The target is a DHH family phosphoesterase from Bacillota, or possibly one domain of it. The binder is a 65-residue minibinder with two helices.

Target sequence: MSDVIYVVGHKSPDTDSVCSAIALARLNELTGTANVVPCSAGKLNKETEYVLNYYGVAIPQVLESVEAKQKLILVDHNEYGQAVAGADQAQLVQIVDHHKVGGFQTAEPLYVRIEPVGSTCTIVAQAYKEKGLVPEKAIAGILLAAILSDTVIFKSPTCTELDKTIAAELAAIAGVEPKTFGIDMFKASSN

Starting binder sequence: DELALDRRIMRLFRRYRQAIEDIRERAEENDGEDSREKEEKVWEKEKEPENEVKRRAREKIIEFQ

Computed backbone of the complex, before any changes:
């Protein structure tokens, strides 16, 4: 338990918060960090379930709270009010996010990466590239889905050129057309 | 045409961004609340319009097809 590192997004999870947790946990595994476990901070919504099922990715365990000193990586948020219960007493080791910074405080140094882009998954995809890694097809697919979800197929005002460039690279790996997959994802989640 | 769709979606996001800013302004006026509780309260109120604007934007995209 205490040697496990949980990776988790915000409460009321969305596709970006779930998929960035999964992809970042996988990146840590590929780069030699053992016992990094992706989690969701709640039940997945229909969109996220569709995405994970489409790419054959296991739905992560639900993490509702953590004990004091639990090693924790936050994705897609940086404010304790959005986090799983106990996060303010956890040992945060990493934050990866694309939201405004809301004042967090930690007892230990940590890695913080926050960039003004349309999705946390854009940042995670960049991290793969920086390590000289090409994500597996399934990981590339869920990273792409998160970018499409958060940017509303590149139409959201938060969408950046980097989101578009990264999405194109991921789409080539995943074997889908971004607009087509995005529309299918939206249709599937609206039934 | 697609430029018209983009403009409609941008207008939609602008309206919802104003609603979110209003929520934040009211939260800043509230004294005496603990920082975590205040953050949670603001986030809960912000999430509803954020989800709704995305839902409406998706509908417009699907309809355009």
């Amino acid at each position: 338990m205490s040697d496990v590192i949980y990776v988790v997004g915000h409460k009321s999870p969305d596709t970006d918060s779930v998929c960035s947790a999964i992809a970042l946990a996988r990146l840590n595994e590929l780069t030699g960090t053992a016992n990094v476990v992706p989690c969701s901070a709640g039940k997945l919504n229909k969109e996220t379930e569709y995405v994970l099922n489409y790419y054959g990715v296991a739905i992560p365990q639900v993490l509702e709270s953590v004990e004091a000193k639990q090693k924790l990586i936050l994705v897609d948020h940086n404010e304790y009010g959005q986090a799983v219960a106990g996060a303010d007493q956890a040992q945060l080791v990493q934050i990866v996010d694309h939201h405004k910074v809301g004042g967090f405080q930690t007892a230990e140094p940590l890695y913080v990466r926050i960039e003004p882009v349309g999705s946390t998954c854009t940042i995670v995809a960049q991290a793969y590239k920086e390590k000289g890694l090409v994500p597996e097809k399934a990981i590339a697919g869920i990273l792409l889905a998160a970018i499409l979800s958060d940017t509303v197929i590149f139409k959201s005002p938060t969408c950046t050129e980097l989101d578009k460039t990264i999405a194109a690279e991921l789409a080539a790996i995943a074997g889908v057309e971004p607009k087509t997959f995005g529309i299918d994802m939206f249709k599937a989640s609206s039934n | 045409d697609e430029l018209a769709l983009d403009r409609r979606i941008m207008r939609l996001f602008r309206r919802y961004r104003q609603a979110i800013e209003d929520i934040r302004e009211r939260a800043e006026e509230n004294d005496g609340e603990d920082s975590r509780e205040k953050e949670e309260k603001v986030w809960e109120k912000e999430k509803e319009p954020e989800n709704e604007v995305k839902r409406r934007a998706r509908e417009k995209i699907i309809e355009f097809q």

The site spans several loops and helices of the target, including H10 and K11, the stretch from E79 to Q82, the loop from V152 to P157, and a helix bearing I183 and F186. All structures and effects on binding described here are computed, and none has been tested experimentally. Each round makes one or two substitutions in the parent sequence, the best binder so far, and is compared with it.

What does R24W do? R24, in the binder's first helix, rests against the target's K100. With tryptophan there, predicted affinity decreases. The new ring still touches K100, so the contacts do not explain the loss, though this position may be too exposed for a large aromatic group.

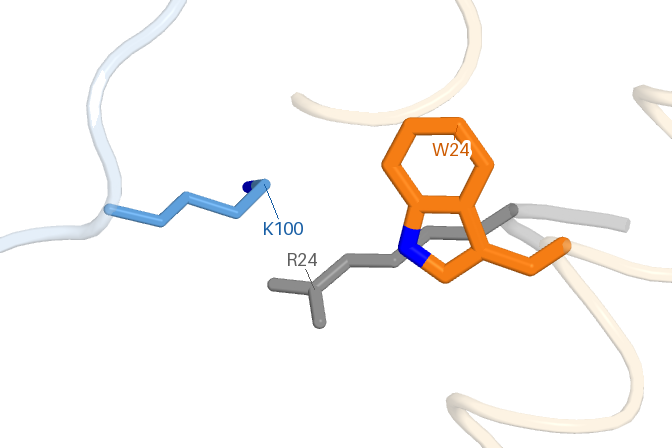
R24W beside the target's K100, with the old side chain in gray, the new one in orange and the target in blue. These views use one predicted model apiece and draw its polar contacts as dashes; the text follows the consensus of the predictions, so the two can differ.

How does I9E/K47R fare? The binder's I9 lies against the target's K155, while its K47, in the second helix, grazes the target's H10, S12 and D14. The pair is predicted to bind far more weakly, and the model finds no reliable placement for the binder. Glutamate may be a poor partner for the hydrocarbon stem of K155, but the arginine could also be responsible.

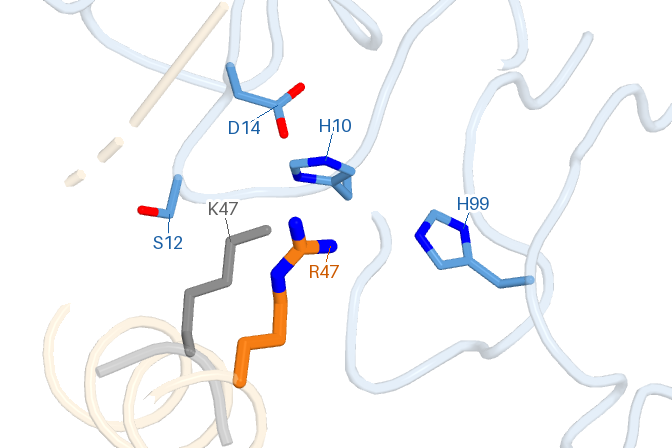
K47R with the target's H10, S12, D14 and H99.

What about R24Y, at the binder position that meets the target's K100? The modelled interface deteriorates. Tyrosine touches K100 and hydrogen bonds to it, and the binder's R36 gains a bond to the backbone of the target's Y80, but the binder's E2 loses its salt bridge to K179. As with tryptophan, a ring seems to suit this position less well than arginine.

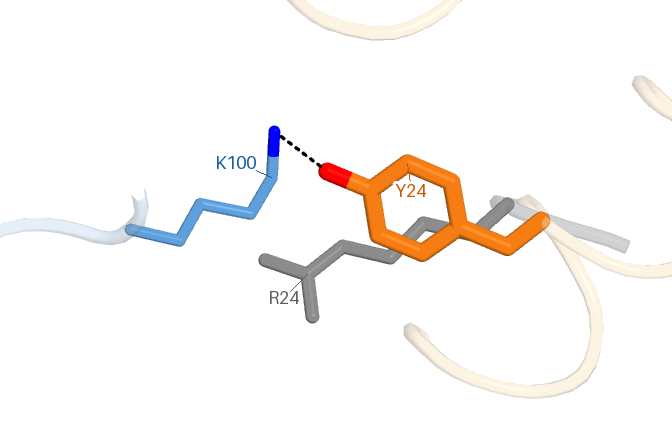
R24Y next to the target's K100.

Does R36K make a difference? R36, in the binder's second helix, sits near the like charge of the target's K11. Predicted affinity stays about the same, and the substitution is not kept. Lysine forms a salt bridge with the target's D88, but it may simply be exchanging one solvent-exposed arrangement for another.

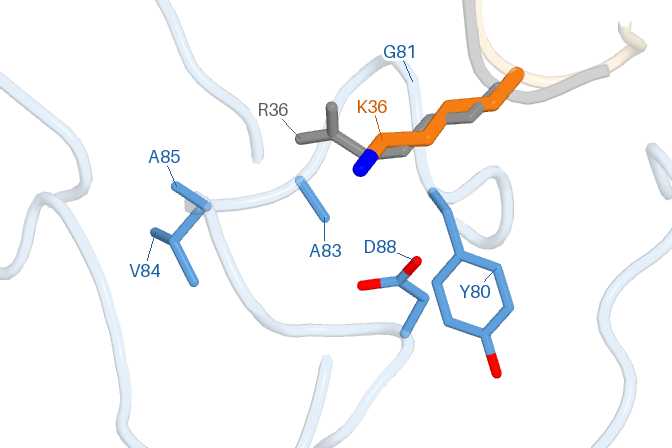
R36K with the target's Y80, G81, A85 and D88 among its neighbours.

What follows from A57F? The small A57, also in the second helix, only brushes the target's V152. By the model, the variant is much less likely to bind, and no dependable complex emerges. There is probably too little room for a phenyl ring, which would crowd the target's loop or the binder's other helix.

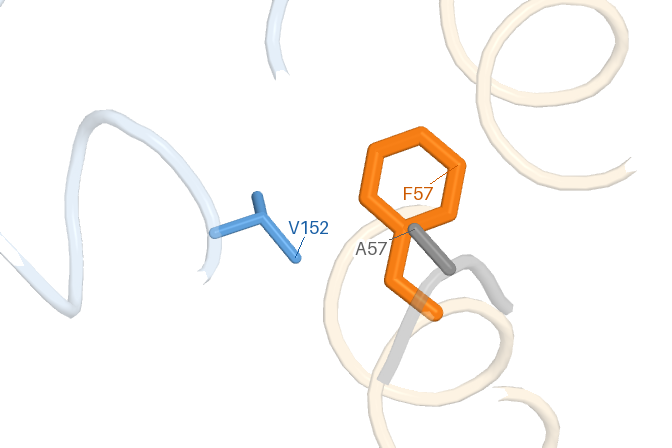
A57F beside the target's V152.

How does the binder respond to L5I/I61L? Its L5 lightly touches the target's K155, and its I61 packs against that same lysine. Predicted affinity decreases. L61 reaches the target's V152 and I153 as well as K155, but I5 makes no consistent contact, and the binder's E2 and M10 lose their links to K179 and P157, respectively. The altered branching may shift the first helix, although neither substitution can be singled out.

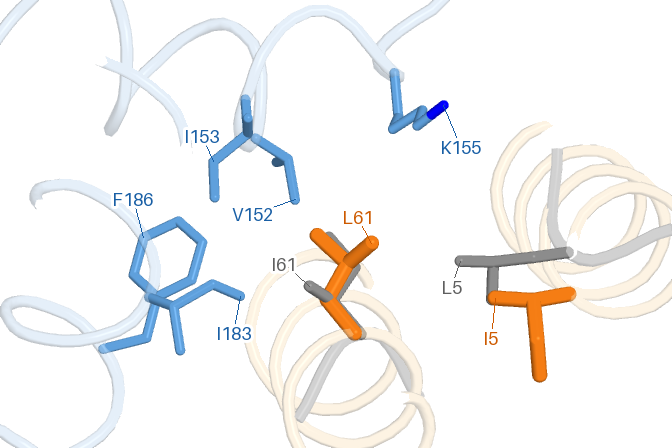
L5I/I61L with the target's V152, I153, K155, I183 and F186.

What is the effect of E50K? E50, in the binder's second helix, has no lasting contact with the target. The modelled interface improves, and this variant becomes the parent sequence. K50 has no lasting contact either, so direct interactions do not explain the gain. Reversing the charge might help through longer-range electrostatics or by changing how the helix sits.

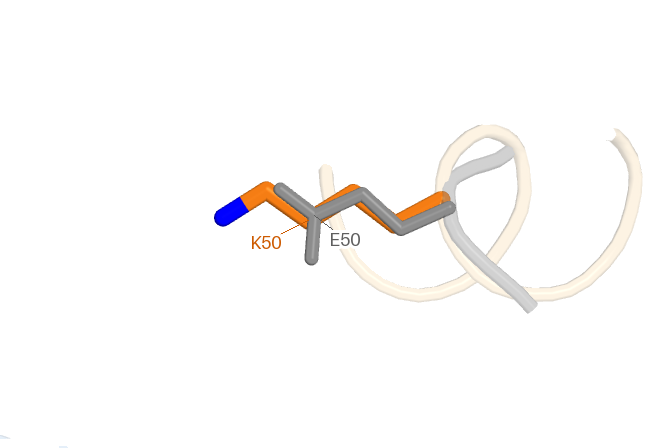
E50K, with no target residue near enough to be drawn.

Where does E2K/D6S lead? Both acidic residues, near the start of the binder, form salt bridges with the target's K155. The variant is predicted to bind about as tightly as the parent sequence, which stays in place. S6 hydrogen bonds to K155, while K2 hardly reaches it and the binder's I61 loses touch with it. The two salt bridges appear dispensable, perhaps because water competes for these charges.

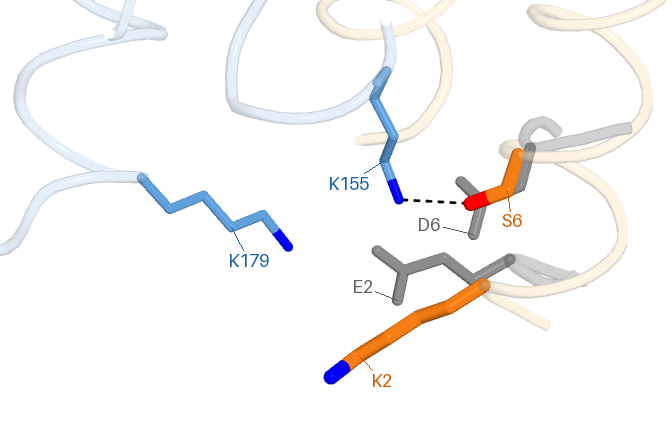
E2K/D6S with the target's K155 and K179.

And E2N alone, at one of those two salt bridges to the target's K155? Predicted affinity is essentially unchanged, so E2 stays. Asparagine makes no regular contact, and the binder's R24 leaves the target's K100. This supports the idea that the charge at position 2 contributes little.

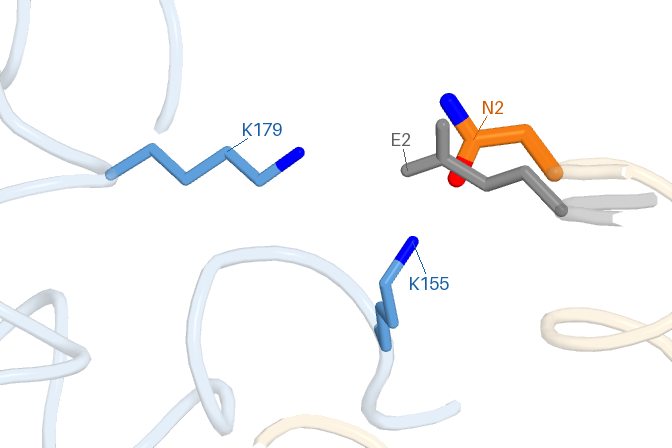
E2N near the target's K155 and K179.

What does Q65K bring? Q65, the binder's C-terminal residue, leans on the target's I183. The modelled interface holds level, and the substitution is dropped. Lysine does not settle against the target, but the binder's I61 now touches I183, which may make up for it.

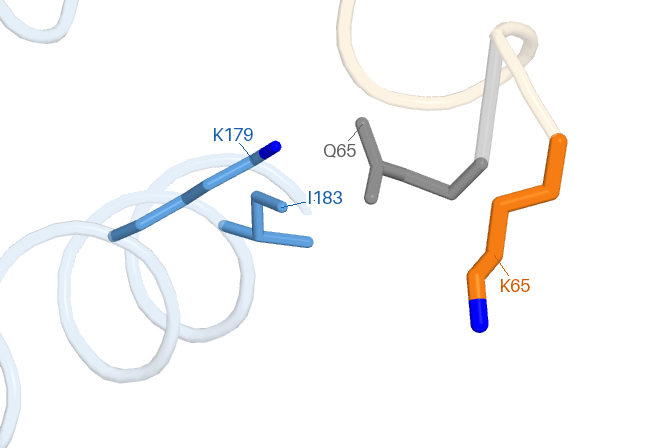
Q65K with the target's K179 and I183.

How does I9L/R24F turn out? The binder's I9 contacts the target's K155, and R24 contacts K100. Predicted affinity decreases sharply. Both new residues keep those partners, yet the binder's M10 comes away from P157 and its I61 from K155. Leucine's different shape may disturb the fit around that loop, but rings at position 24 have already proved unfavorable alone, so the cause is uncertain.

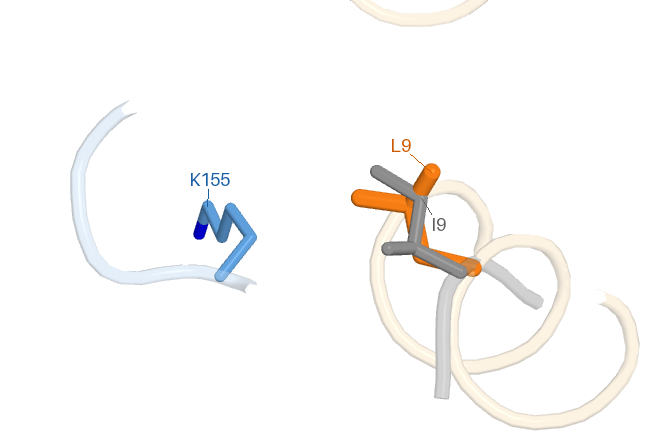
I9L against the target's K155.

What happens with R24N/R58K? The binder's R24 lies on the target's K100. Its R58 forms a salt bridge with the target's E47, hydrogen bonds to S149 and packs against F186. This variant is predicted to bind more weakly. K58 retains all three partners, but N24 makes no stable contact, and the binder's E39 loses its hydrogen bonds to the backbone of Y80 and G81. Either substitution could have shifted the binder slightly.

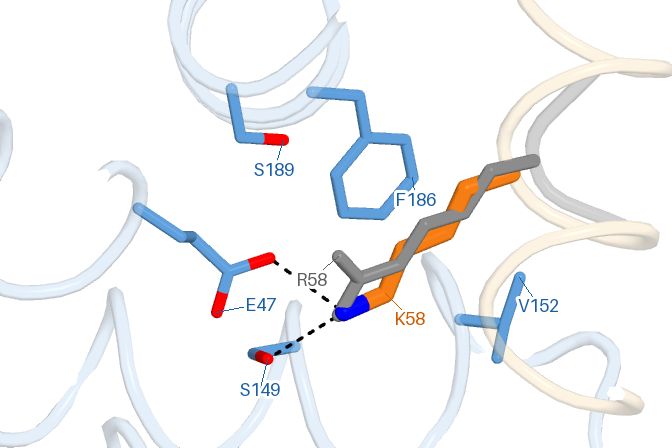
R58K with the target's E47, S149, V152, F186 and S189.

Does E39M change anything? The binder's E39 makes those backbone bonds to the target's Y80 and G81, while pressing against the like-charged E79. By the model, binding is about as likely as before, and the parent sequence is retained. Methionine only skims E79 and G81, and the binder's R24 gains a salt bridge to E79. Relief from repulsion plausibly offsets the lost hydrogen bonds.

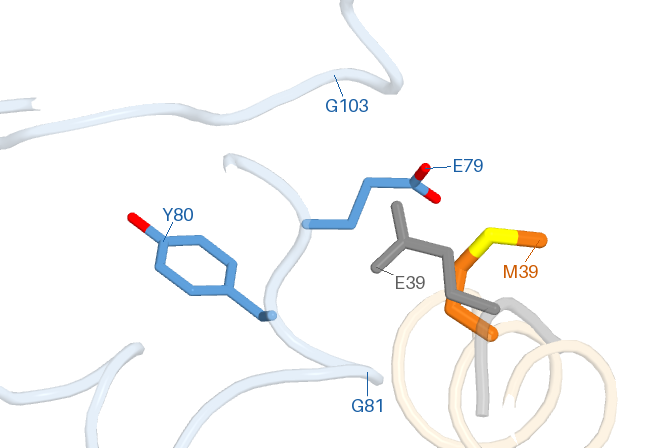
E39M with the target's E79, Y80, G81 and G103.

What comes of E39F/Q65N? The binder's E39 lies along the target's E79, Y80 and G81, and its Q65 touches I183. The modelled interface deteriorates greatly. N65 keeps I183 and adds a hydrogen bond to K179, but F39 scarcely meets E79 and G102, and the binder's R36 and W43 lose contact with Y80 and H10, respectively. A rigid ring may displace this part of the helix where flexible methionine does not, though N65 is not tested separately.

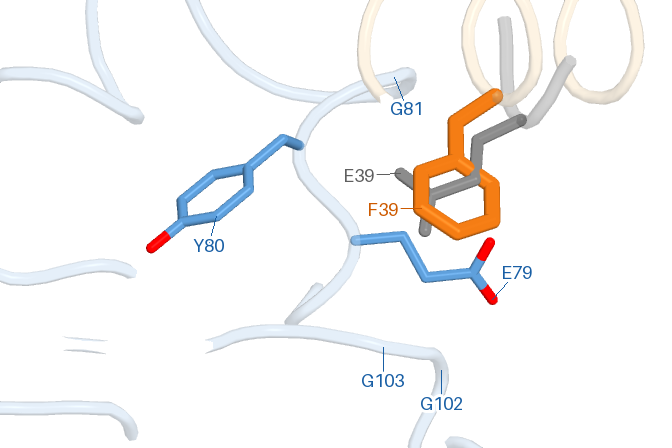
E39F with the target's E79, Y80, G81, G102 and G103.

What is the result of I9L/F13A? The binder's I9 rests on the target's K155, and one helical turn along, F13 covers V152, S156 and P157. The variant is far less likely to bind, by the model, which cannot position it with confidence. Removing the ring probably leaves a gap over the loop. However, I9L also appears in an earlier large loss, so alanine cannot take the blame alone.

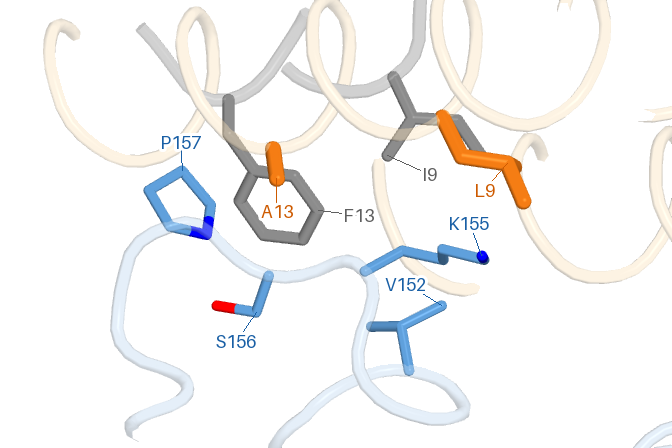
I9L/F13A with the target's V152, K155, S156 and P157.

What does F13Y/W43F do? The binder's F13 sits over the target's V152, S156 and P157, while its W43 lies against H10, K11, S12 and Q82. Predicted affinity increases, and both substitutions enter the parent sequence. Y13 keeps S156 and P157, and F43 keeps H10, K11 and Q82. Elsewhere, the binder's L5 now packs on K155 and its R58 hydrogen bonds to S189. A smaller ring at 43 or a more polar one at 13 may let the helices seat better, but their shares cannot be separated.

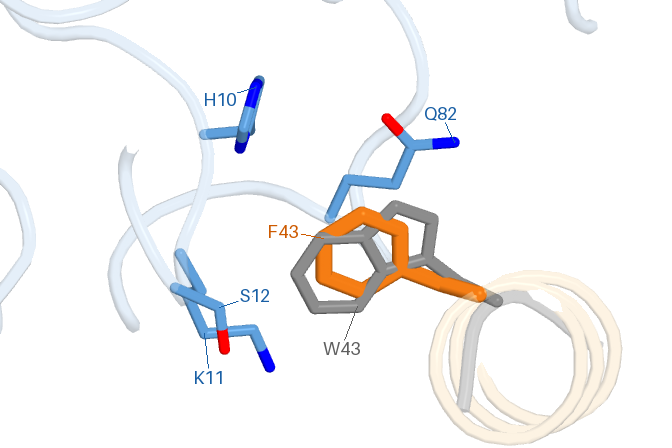
W43F with the target's H10, K11, S12 and Q82.

How does R24E/I61V compare? In this parent sequence, R24 has no persistent target contact, and I61 packs against the target's V152 and K155. Predicted affinity hardly moves, and neither substitution is kept. E24 forms a salt bridge with K100, while the shorter V61 only grazes its target neighbours. The binder's A57 gains contact with V152, and its L5 loses K155. The new charge pair may balance looser packing.

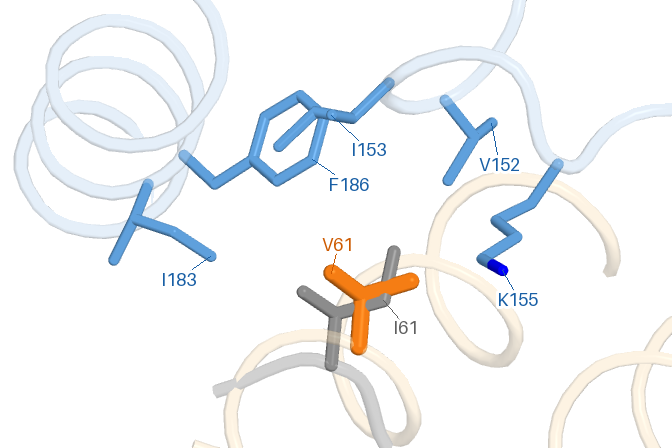
I61V with the target's V152, I153, K155, I183 and F186.

What about Q18A? Q18, in the binder's first helix, makes no sustained contact with the target. The modelled interface is much the same, and the parent sequence stands. Alanine makes no such contact either, as expected of a position outside the interface.

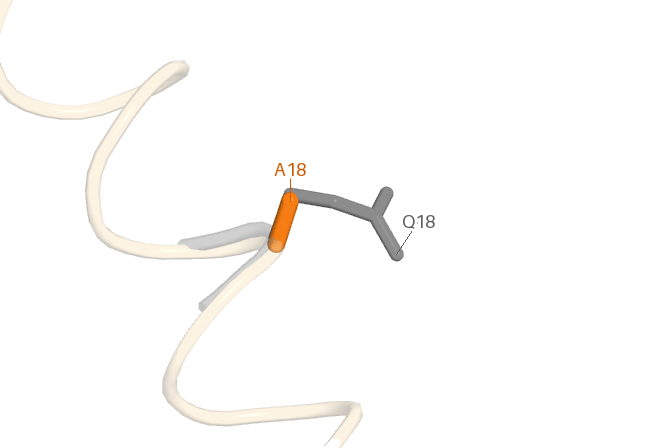
Q18A, with no target residue close enough to appear.

The best design overall carries F13Y/W43F/E50K. It is predicted to bind far more tightly than the starting binder, and its interface is modelled with confidence.

Final binder sequence: DELALDRRIMRLYRRYRQAIEDIRERAEENDGEDSREKEEKVFEKEKEPKNEVKRRAREKIIEFQ

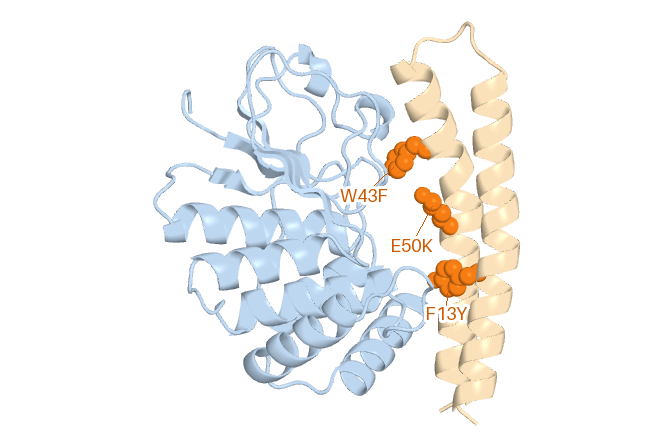
The whole final complex, with the target in pale blue, the binder in pale orange and the side chains that differ from the start as orange spheres.

What, then, does this target want from a binder? The predictions favor close nonpolar packing around its loop from V152 to P157, supplied by the binder's L5, I9, M10, Y13 and I61. A second aromatic residue, F43, covers the target's H10, K11 and Q82, and the binder's I62 lies against F186 and K187. Among the polar contacts, the binder's R58 pairs with the target's E47, its E40 with K11, and its K47 and K54 hydrogen bond to S12 and S149, respectively, although none is tested alone. Lysine is preferred to glutamate at binder position 50, despite making no steady contact.

The predictions argue against bulk at binder position 57 and aromatic rings at 24. Less certainly, since the evidence comes from paired substitutions, they discourage replacing I9, removing the ring at 13 or adding one at 39. Binder positions 2, 6, 18, 36 and 65 tolerate some change, and gaining or losing a surface salt bridge appears to matter less than preserving the fit of both helices.